# Fitting an antibody to a charged helical surface

A surface that mixes arginines, aspartates and exposed leucines poses an awkward chemical problem: a binder must cover the hydrocarbon while leaving nearby charges with either water or a suitable partner. Here that surface belonged to a DUF3253 domain-containing protein from Alphaproteobacteria, and the binder was an antibody Fv. All structures and binding effects described here were computed, not measured.

Target sequence: MNVRRVILDLLARRPAGGTLCPSEVARVLADQSGAPSEWRAQMTPVHQAIDQMAADGEVGLSWKGRDLAVRSGPYRIRSPR

Starting antibody: VH: EVQLVESGGGLVQPGRSLRLSCTASGFTFSNYWMSWVRQAPGKGLEWVAEIARVRDSTHTEYAESVKGRFTISRDDSKSIVYLQMNSLRTEDTALYYCTRLTPLGRTSRGGFWYGMDVWGKGTTVTVSS VL: DIQMTQSPSSVSASVGDRVTITCRASQSIYRLLNWYQQKPGKAPKLLIYAASRLHSGVPSRFSGSGSGTDFTLTISSLQPEDFASYFCQQDFDEPYTFGGGTKVEME

Here is the predicted structure of the unmutated complex.
């Protein structure tokens, strides 16, 4: 999915240890698609991509500084350990 | 003088293996996603595989027609992308292009649009008994 | 896989003609569509990205439009160097499929 390119590109630009909010990814995707006000429609694709990428070890998940094994509520996206 | 040069093509029998190489020059190879695209004789273009830059993770994707048989990899110290092709079939006969995926325009939220703006001349793979 | 259907498969045209090529996606790809030109024996050349944005160095007689599922490439006044094959490619989801191509040839 093009979602993976956006996630990896945004993570690559963060300082070491930086994280992304999933809504930040959704807003970039919506802007890229030409419908920036409809960014919420991108949230489901983002969550789905993150679940797969986390299962594959391509990203990690955290919330309030604690690592998450699976997505089960609010989360932030980080580079894998 | 941005350049991609493919090599390693040839005539092979079905079921055999072949490894293609693509040597990059004139740009910072490690900053770019790379892809392979093939074209059967007299036919259109078919996307084959892509590989992310290695910095944060190694991400690869494949066309369904080659998944499980082909492996894309890269060696950033040599500026080379590879395509290992196993269990070759006659339908894999094609000219294989190496391409660079390039950010071409920036969105207002800091993303990019992408395109394959650098292509090699290709290397020919013929799979025939 | 997202199917990309190009039409026509070929068109005969004369220098100075307006040529329109269409590309249809099997599902919405928003504006994530690229156009490529390929001359015989040569690698493809990027013309347009994001449906309508001209790549650097591409003449302004080329234009692209569309979003969602229906896209067009237009050559406003065909030049001798424009006789070539043209391919669309969706950039929305893996595999990043190409259309079947349109050959523009001299009448």
């Amino acid at each position: 999915m093009n979602v993976r390119r956006v996630i990896l590109d945004l993570l690559a630009r963060r300082p070491a240890g930086g994280t992304l909010c999933p809504s930040e990814v959704a807003r970039v995707l919506a802007d890229q698609s030409g419908a920036p006000s409809e960014w919420r429609a991108q949230m489901t694709p983002v969550h789905q991509a993150i679940d797969q990428m986390a299962a594959d070890g391509e990203v990690g998940l955290s919330w309030k500084g604690r690592d998450l094994a699976v997505r089960s509520g609010p989360y932030r996206i980080r580079s894998p350990r | 003088e941005v350049q991609l040069v493919e090599s390693g093509g040839g005539l092979v029998q079905p079921g055999r293996s072949l490894r293609l190489s693509c040597t990059a020059s004139g740009f910072t190879f490690s900053n770019y996603w790379m892809s392979w695209v093939r074209q059967a004789p007299g036919k259109g273009l078919e996307w084959v595989a892509e590989i992310a830059r290695v910095r944060d993770s190694t991400h690869t994707e494949y066309a369904e027609s080659v998944k499980g048989r082909f492996t894309i990899s890269r060696d950033d110290s040599k500026s080379i992308v590879y395509l290992q092709m196993n269990s070759l079939r006659t339908e894999d006969t094609a000219l294989y292009y190496c391409t660079r995926l390039t950010p071409l325009g920036r969105t207002s939220r800091g993303g990019f649009w992408y395109g394959m703006d650098v292509w090699g001349k290709g290397t020919t793979v013929t799979v025939s008994s | 896989d997202i199917q990309m259907t190009q039409s026509p498969s070929s068109v005969s045209a004369s220098v100075g003609d307006r040529v329109t090529i269409t590309c249809r996606a099997s599902q919405s790809i928003y504006r994530l569509l690229n156009w490529y030109q390929q001359k015989p024996g040569k690698a493809p050349k990027l013309l347009i990205y994001a449906a309508s944005r001209l790549h650097s160095g591409v003449p302004s007689r080329f234009s692209g439009s569309g979003s969602g599922t229906d896209f067009t490439l237009t050559i406003s006044s065909l030049q001798p160097e424009d006789f070539a094959s043209y391919f669309c490619q969706q950039d929305f989801d893996e595999p990043y499929t190409f259309g079947g191509g349109t050959k523009v040839e001299m009448e």

Numbering runs sequentially along each chain and follows no antibody scheme. Antibody residues are marked heavy or light, and each mutant was built on and compared with the incumbent, the best design so far.

## Mutant 1

Heavy Glu50→Lys replaced a salt-bridge partner of target Arg5, and heavy Gly110→Lys altered a residue whose backbone hydrogen-bonded to target Arg13. The predicted loss was large, and the complex could not be modelled reliably. Placing positive charges beside arginines plausibly caused repulsion, though either substitution could have been responsible.

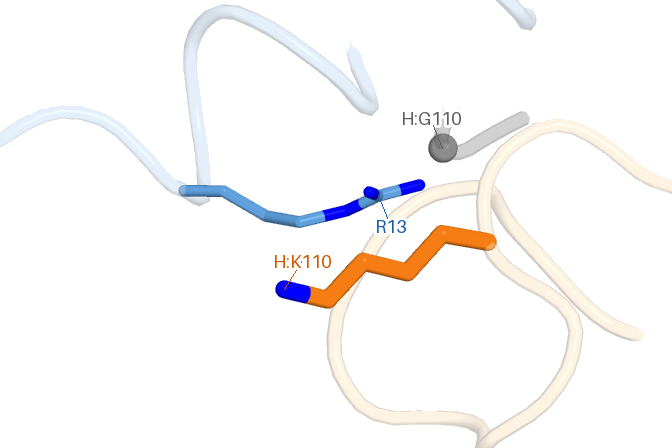
Heavy Gly110→Lys laid onto the earlier pose near target Arg13, with the old residue gray, the new orange and the target blue. Only one of the repeated predictions is pictured each time, with dashes for its possible hydrogen bonds; only those that persist from model to model count as bonds in the text.

## Mutant 2

Heavy Ser108→Arg and heavy Arg109→Met changed residues that hydrogen-bonded to target Asp31; the arginine also lay against target Arg27 and Val28. Predicted binding held steady, and the incumbent stayed. Methionine preserved the packing and both backbone bonds survived, suggesting that the original side chains were replaceable.

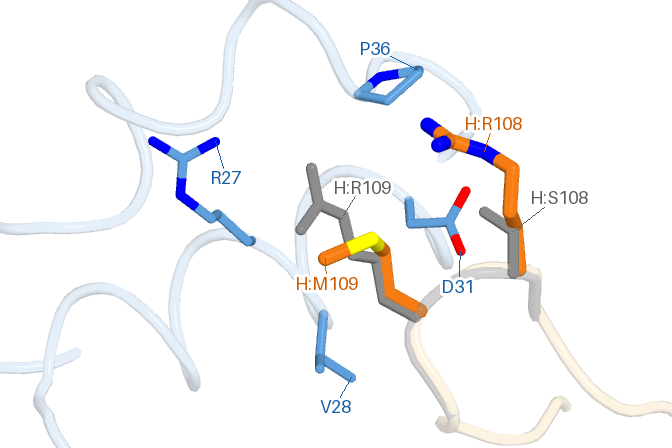
Heavy Arg109→Met and Ser108→Arg with target Arg27, Val28, Asp31 and Pro36.

## Mutant 3

Heavy Glu50→Asp and light Asp91→Ile altered both salt bridges to target Arg5. The prediction was essentially unchanged. The shorter acid lost contact, while isoleucine hydrogen-bonded to that arginine through its backbone. New contacts from light Tyr30 to target Leu29, Gln32 and Gln42 may have compensated.

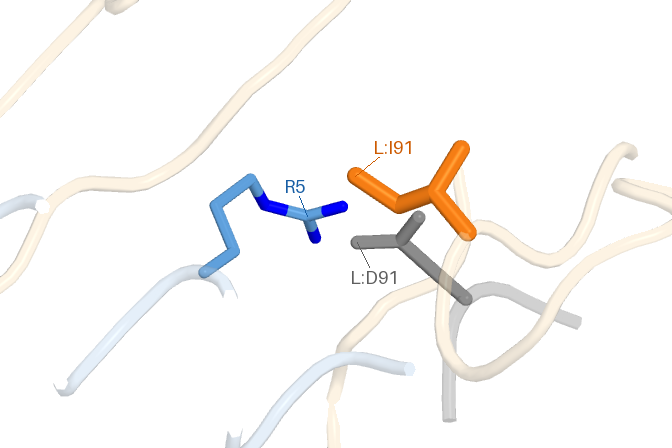
Light Asp91→Ile with target Arg5.

## Mutant 4

Heavy Arg53→Asn replaced a residue grazing target Ala12, and heavy Tyr114→Asn one grazing target Arg5 and Asp9. A large predicted loss followed, with no dependable binding arrangement. Such faint contacts do not explain it; perhaps the larger side chains supported their loops.

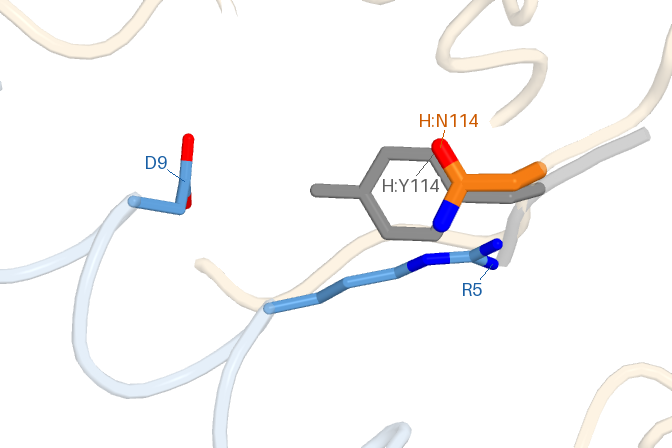
Heavy Tyr114→Asn with target Arg5 and Asp9.

## Mutant 5

Heavy His59→Lys came with light Tyr96→Gln. The histidine had touched target Arg4 and Leu8 and hydrogen-bonded to target Glu58, while the tyrosine rested on target Arg5. The result was a large predicted loss, and the antibody's placement became uncertain. Flexible chains may have been poor replacements for one or both flat rings.

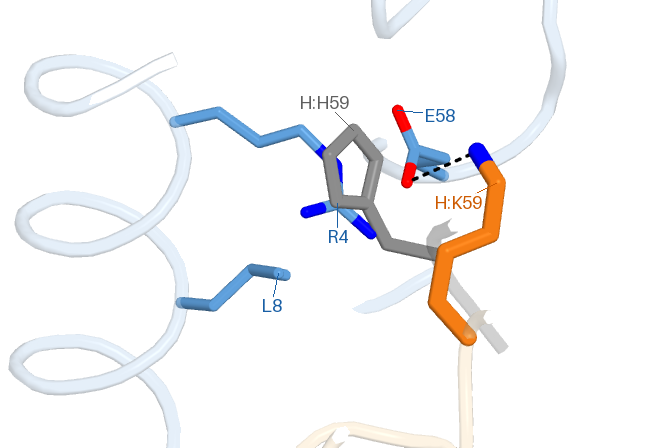
Heavy His59→Lys with target Arg4, Leu8 and Glu58.

## Mutant 6

Heavy Leu101→Gln changed a residue lying against target Arg5. Heavy Trp113→Phe changed one that touched target Gln32 and hydrogen-bonded to its backbone. The pair brought a predicted gain and became the incumbent.

Glutamine hydrogen-bonded to target Arg5, and phenylalanine kept the packing without tryptophan's bond. Heavy Arg55 reached target Ala12 and Ser79, although the heavy Glu50 salt bridge disappeared. An amide may suit arginine's polar tip better than leucine does, but neither substitution was tested alone.

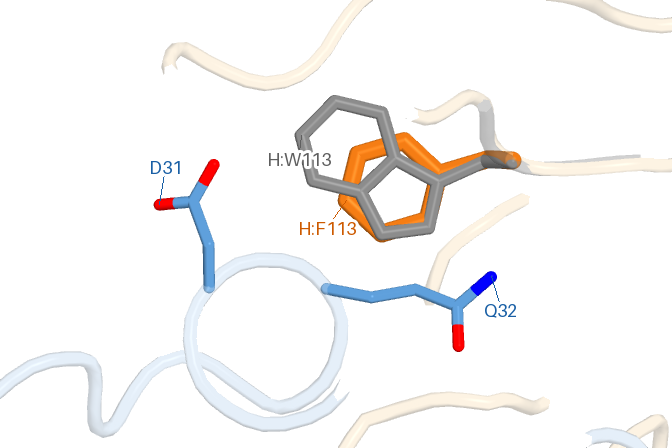
Heavy Trp113→Phe with target Asp31 and Gln32.

## Mutant 7

Heavy Pro103→Arg replaced a residue with no stable contact, and light Glu94→Asn one that touched target Met1 and hydrogen-bonded to its backbone. Predicted binding stayed level, so neither was kept. Arginine formed a salt bridge with target Asp9 but approached target Arg13, while asparagine kept the bond and lost the packing. These effects may have cancelled.

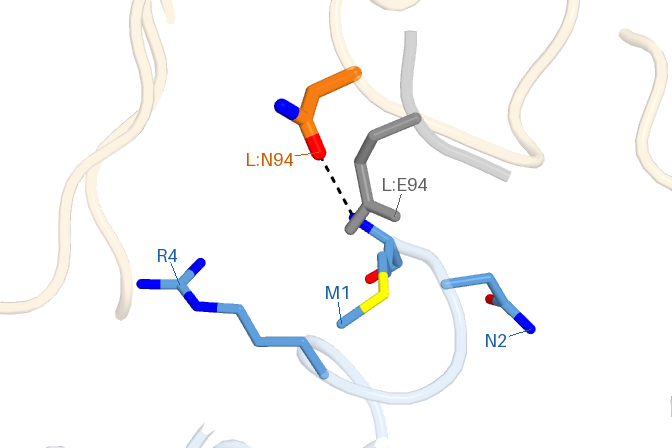
Light Glu94→Asn with target Met1, Asn2 and Arg4.

## Mutant 8

Heavy Phe113→Leu, light Tyr30→Trp and light Phe92→Ile exchanged rings resting on target Gln32, Ser33 and Met1, respectively. Together they produced a large predicted loss. Tryptophan touched more of the target, but leucine lost steady contact and isoleucine retained only a backbone bond to target Asn2. The lost packing may have outweighed the new.

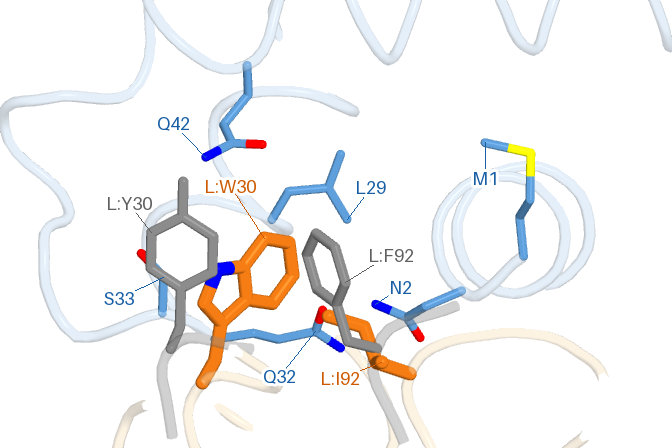
Light Tyr30→Trp and Phe92→Ile with target Met1, Asn2, Leu29, Gln32, Ser33 and Gln42.

## Mutant 9

Heavy Tyr32→His, heavy Ala52→Leu and heavy Pro103→Arg changed largely unengaged positions; only the alanine brushed target Leu8. A predicted gain made this the incumbent.

Arginine again paired with target Asp9, histidine made no stable contact, and leucine skimmed target Arg4, Arg5 and Leu8. Nearby, heavy Val54 settled onto target Leu8 and Leu11. Better coverage of these leucines may have helped, since the same arginine had brought no net gain in mutant 7.

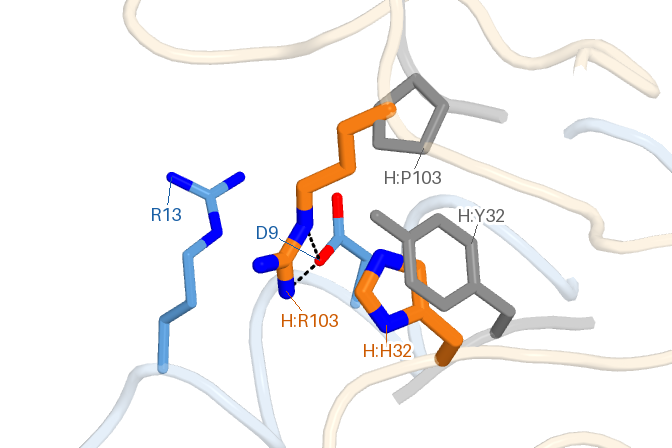
Heavy Pro103→Arg and Tyr32→His with target Asp9 and Arg13.

## Mutant 10

Light Phe92→Tyr altered a residue backbone-bonded to target Asn2, and light Asp93→Ser one touching target Met1. The mutant showed a predicted loss. Both contacts persisted, though heavy Val54 left target Leu11, so the local contacts offered no clear explanation.

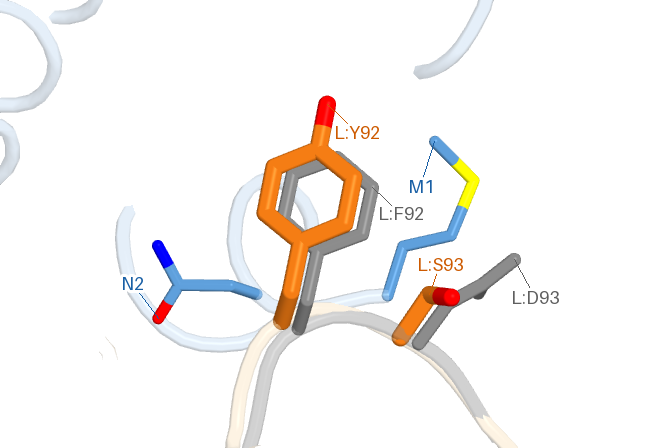
Light Phe92→Tyr and Asp93→Ser with target Met1 and Asn2.

## Mutant 11

Light Phe92→Tyr returned beside target Asn2, joined by heavy Thr58→Ser, at a position without stable contact, and heavy Ser108→Thr, at one bonded to target Asp31. There was no appreciable predicted change, and the incumbent remained. Tyrosine kept the backbone bond, while the new threonine disengaged. Tyrosine's tolerance here hinted that light Asp93→Ser caused the preceding loss, though the accompanying substitutions left doubt.

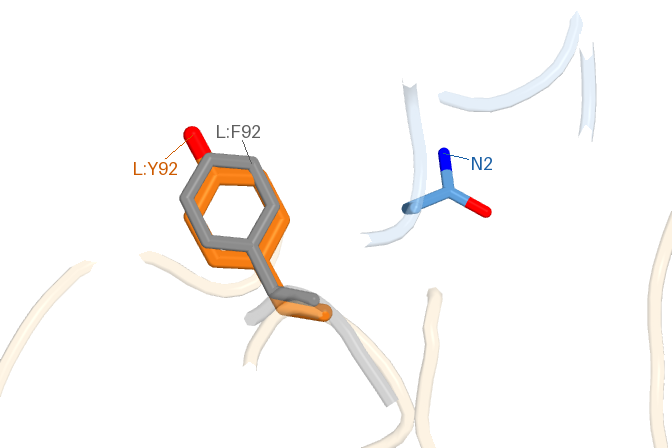
Light Phe92→Tyr with target Asn2.

## Mutant 12

Heavy Gly111→Tyr enlarged a residue grazing target Arg13 and Val28. Light Arg31→Lys replaced one that hydrogen-bonded to the backbone of target Asp31 and Gln32. The predicted loss was large. Tyrosine reached target Asp31, but lysine made neither bond. Its amine may have been unable to mimic arginine's broad array of donors, or the heavy loop may have needed glycine's flexibility.

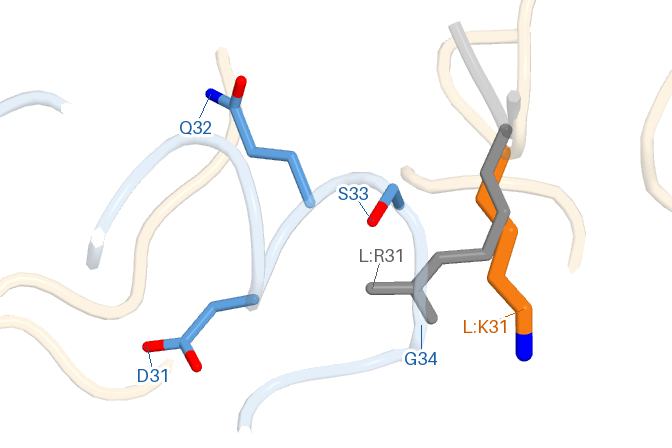
Light Arg31→Lys with target Asp31, Gln32, Ser33 and Gly34.

## Mutant 13

Heavy Phe113→Leu and light Arg31→His revisited the ring on target Gln32 and the arginine bonded to the backbone there. This too gave a large predicted loss. Leucine again disengaged, while histidine bonded to target Gln32 but not Asp31. A weaker hold on this helix end was the likely cause.

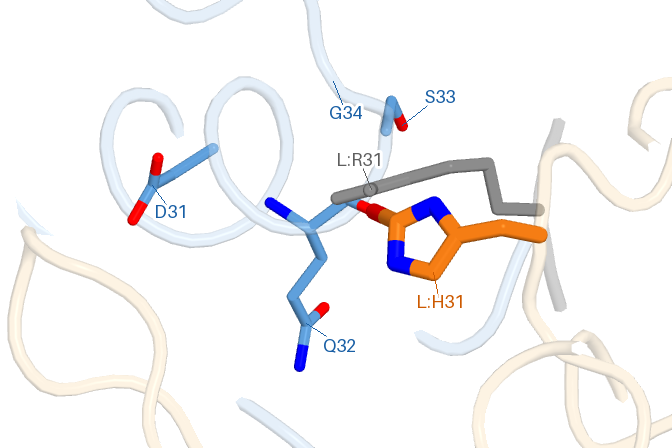
Light Arg31→His with target Asp31, Gln32, Ser33 and Gly34.

## Mutant 14

Heavy Phe113→Gln and light Tyr30→Asn put amides in place of rings touching target Gln32 and Ser33, respectively. The prediction scarcely moved, leaving the incumbent in place. Asparagine lost contact, but glutamine still lay against target Gln32. Keeping that contact, as leucine had not, seemed to matter more than aromaticity.

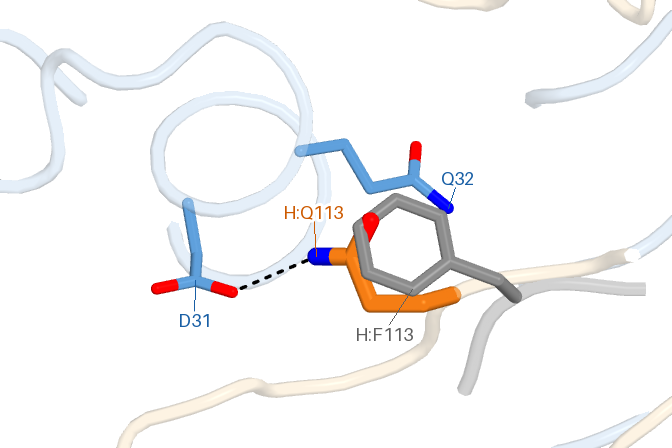
Heavy Phe113→Gln with target Asp31 and Gln32.

## Mutant 15

Heavy Ser57→Thr changed a residue without stable contact, and light Glu94→Asn one bonded to the backbone of target Met1. The outcome was a predicted gain, and both were carried forward.

Threonine remained unengaged and asparagine only brushed target Asn2. Elsewhere, heavy Asn31 met target Arg13, heavy Trp33 bonded to the backbone of target Arg5, and heavy Leu52 reached target Ala12. The benefit was probably indirect, through a shift in how the antibody sat.

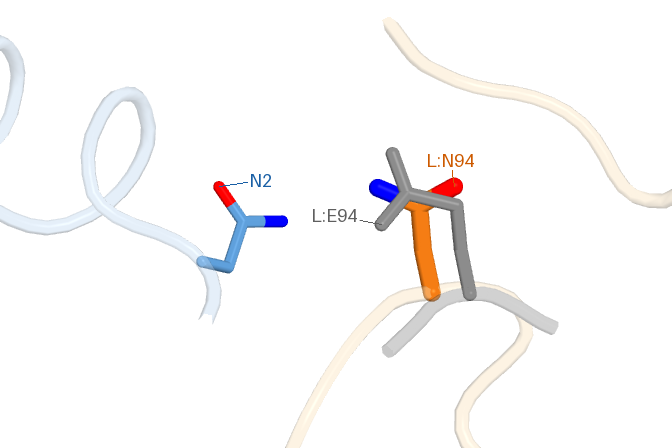
Light Glu94→Asn with target Asn2, the old binder laid onto the new pose.

## Mutant 16

Heavy Trp33→Arg replaced a ring spanning target Arg5, Leu8 and Asp9. With it came heavy Thr107→Ser, at target Asp31, and light Tyr30→Ala, at target Met1 and Ser33. A predicted loss resulted. Arginine paired with target Asp9 but left target Leu8 and brought positive charge near target Arg5. Both smaller residues also shed packing, so the salt bridge apparently could not cover the combined cost.

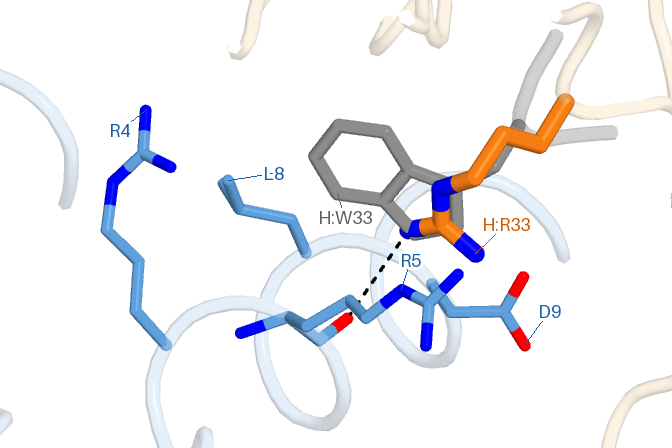
Heavy Trp33→Arg with target Arg4, Arg5, Leu8 and Asp9.

## Mutant 17

Heavy Arg103→His changed the salt-bridge partner of target Asp9, and light Leu32→Glu a residue nestled against target Met1 and Gln32. The pair incurred a large predicted loss. Histidine hydrogen-bonded to target Arg13 but formed no salt bridge, and glutamate made only glancing contact. Losing the ion pair, adding charge at a packing position, or both could account for it.

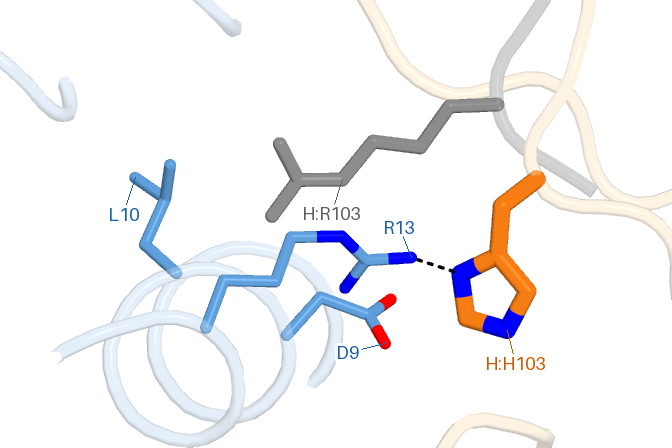
Heavy Arg103→His with target Asp9, Leu10 and Arg13.

## Mutant 18

Heavy Asn31→Asp and heavy His32→Thr changed residues that respectively bonded to and grazed target Arg13. Heavy Val54→Pro changed one covering target Leu8, Leu11 and Ala12. The predicted loss was large, and none of the new residues held a stable contact. Proline may have distorted its loop, although the substitutions' effects could not be separated.

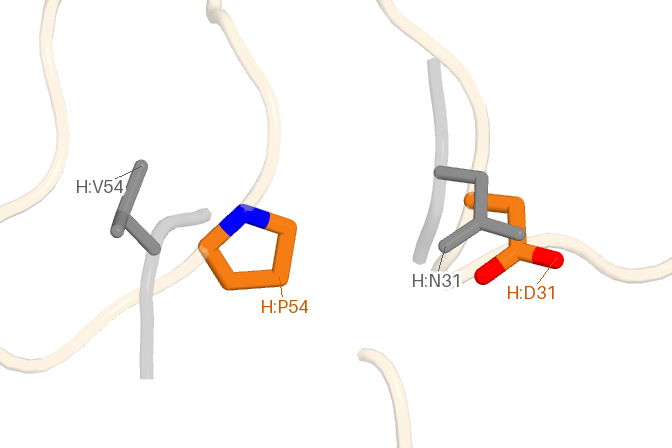
Heavy Val54→Pro and Asn31→Asp, the old binder laid onto the new pose, with no target residue near enough to draw.

## The final design

Mutant 15 was the best overall, with a large predicted gain over the start and a confidently modelled interface. It carried heavy Tyr32→His, Ala52→Leu, Ser57→Thr, Leu101→Gln, Pro103→Arg and Trp113→Phe, plus light Glu94→Asn.

Final sequence: VH: EVQLVESGGGLVQPGRSLRLSCTASGFTFSNHWMSWVRQAPGKGLEWVAEILRVRDTTHTEYAESVKGRFTISRDDSKSIVYLQMNSLRTEDTALYYCTRQTRLGRTSRGGFFYGMDVWGKGTTVTVSS VL: DIQMTQSPSSVSASVGDRVTITCRASQSIYRLLNWYQQKPGKAPKLLIYAASRLHSGVPSRFSGSGSGTDFTLTISSLQPEDFASYFCQQDFDNPYTFGGGTKVEME

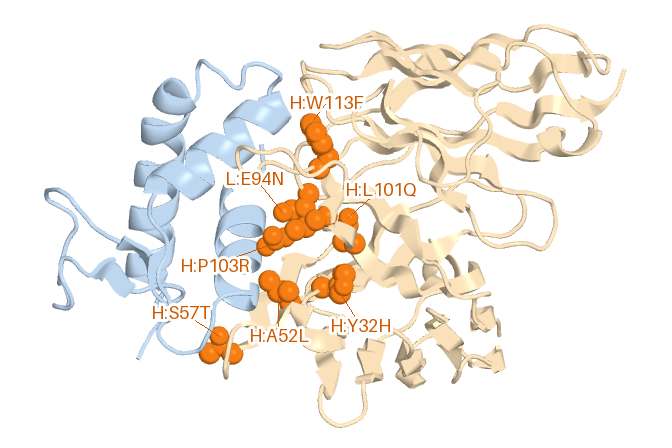
The final complex, with the target pale blue, the binder pale orange and side chains that differ from the start as orange spheres.

## What this target wants

Because substitutions came in groups, preferences at single positions remain inferences. The predictions favored hydrophobic cover for target Leu8, Leu11 and Ala12, supplied by heavy Trp33, Leu52 and Val54. Around that patch, the best design paired heavy Arg103 with target Asp9 and heavy His59 with target Glu58. Target Arg5 met light Asp91 and the rings of heavy Trp33, heavy Tyr114 and light Tyr96, while its salt bridge to heavy Glu50 appeared dispensable.

At target Asp31 and Gln32, the predictions favored light Arg31 as a donor to the backbone and a residue at heavy 113 that stayed in contact, such as phenylalanine or glutamine. Nonpolar light Leu32 and Phe92 suited target Met1.

They disfavored combinations that put new positive charge at heavy 33, 50 or 59, leucine at heavy 113, proline at heavy 54, acid at light 32, or bulky side chains in place of heavy Gly110 or Gly111. A new salt bridge or hydrogen bond did not by itself ensure a predicted gain, especially when existing packing was lost.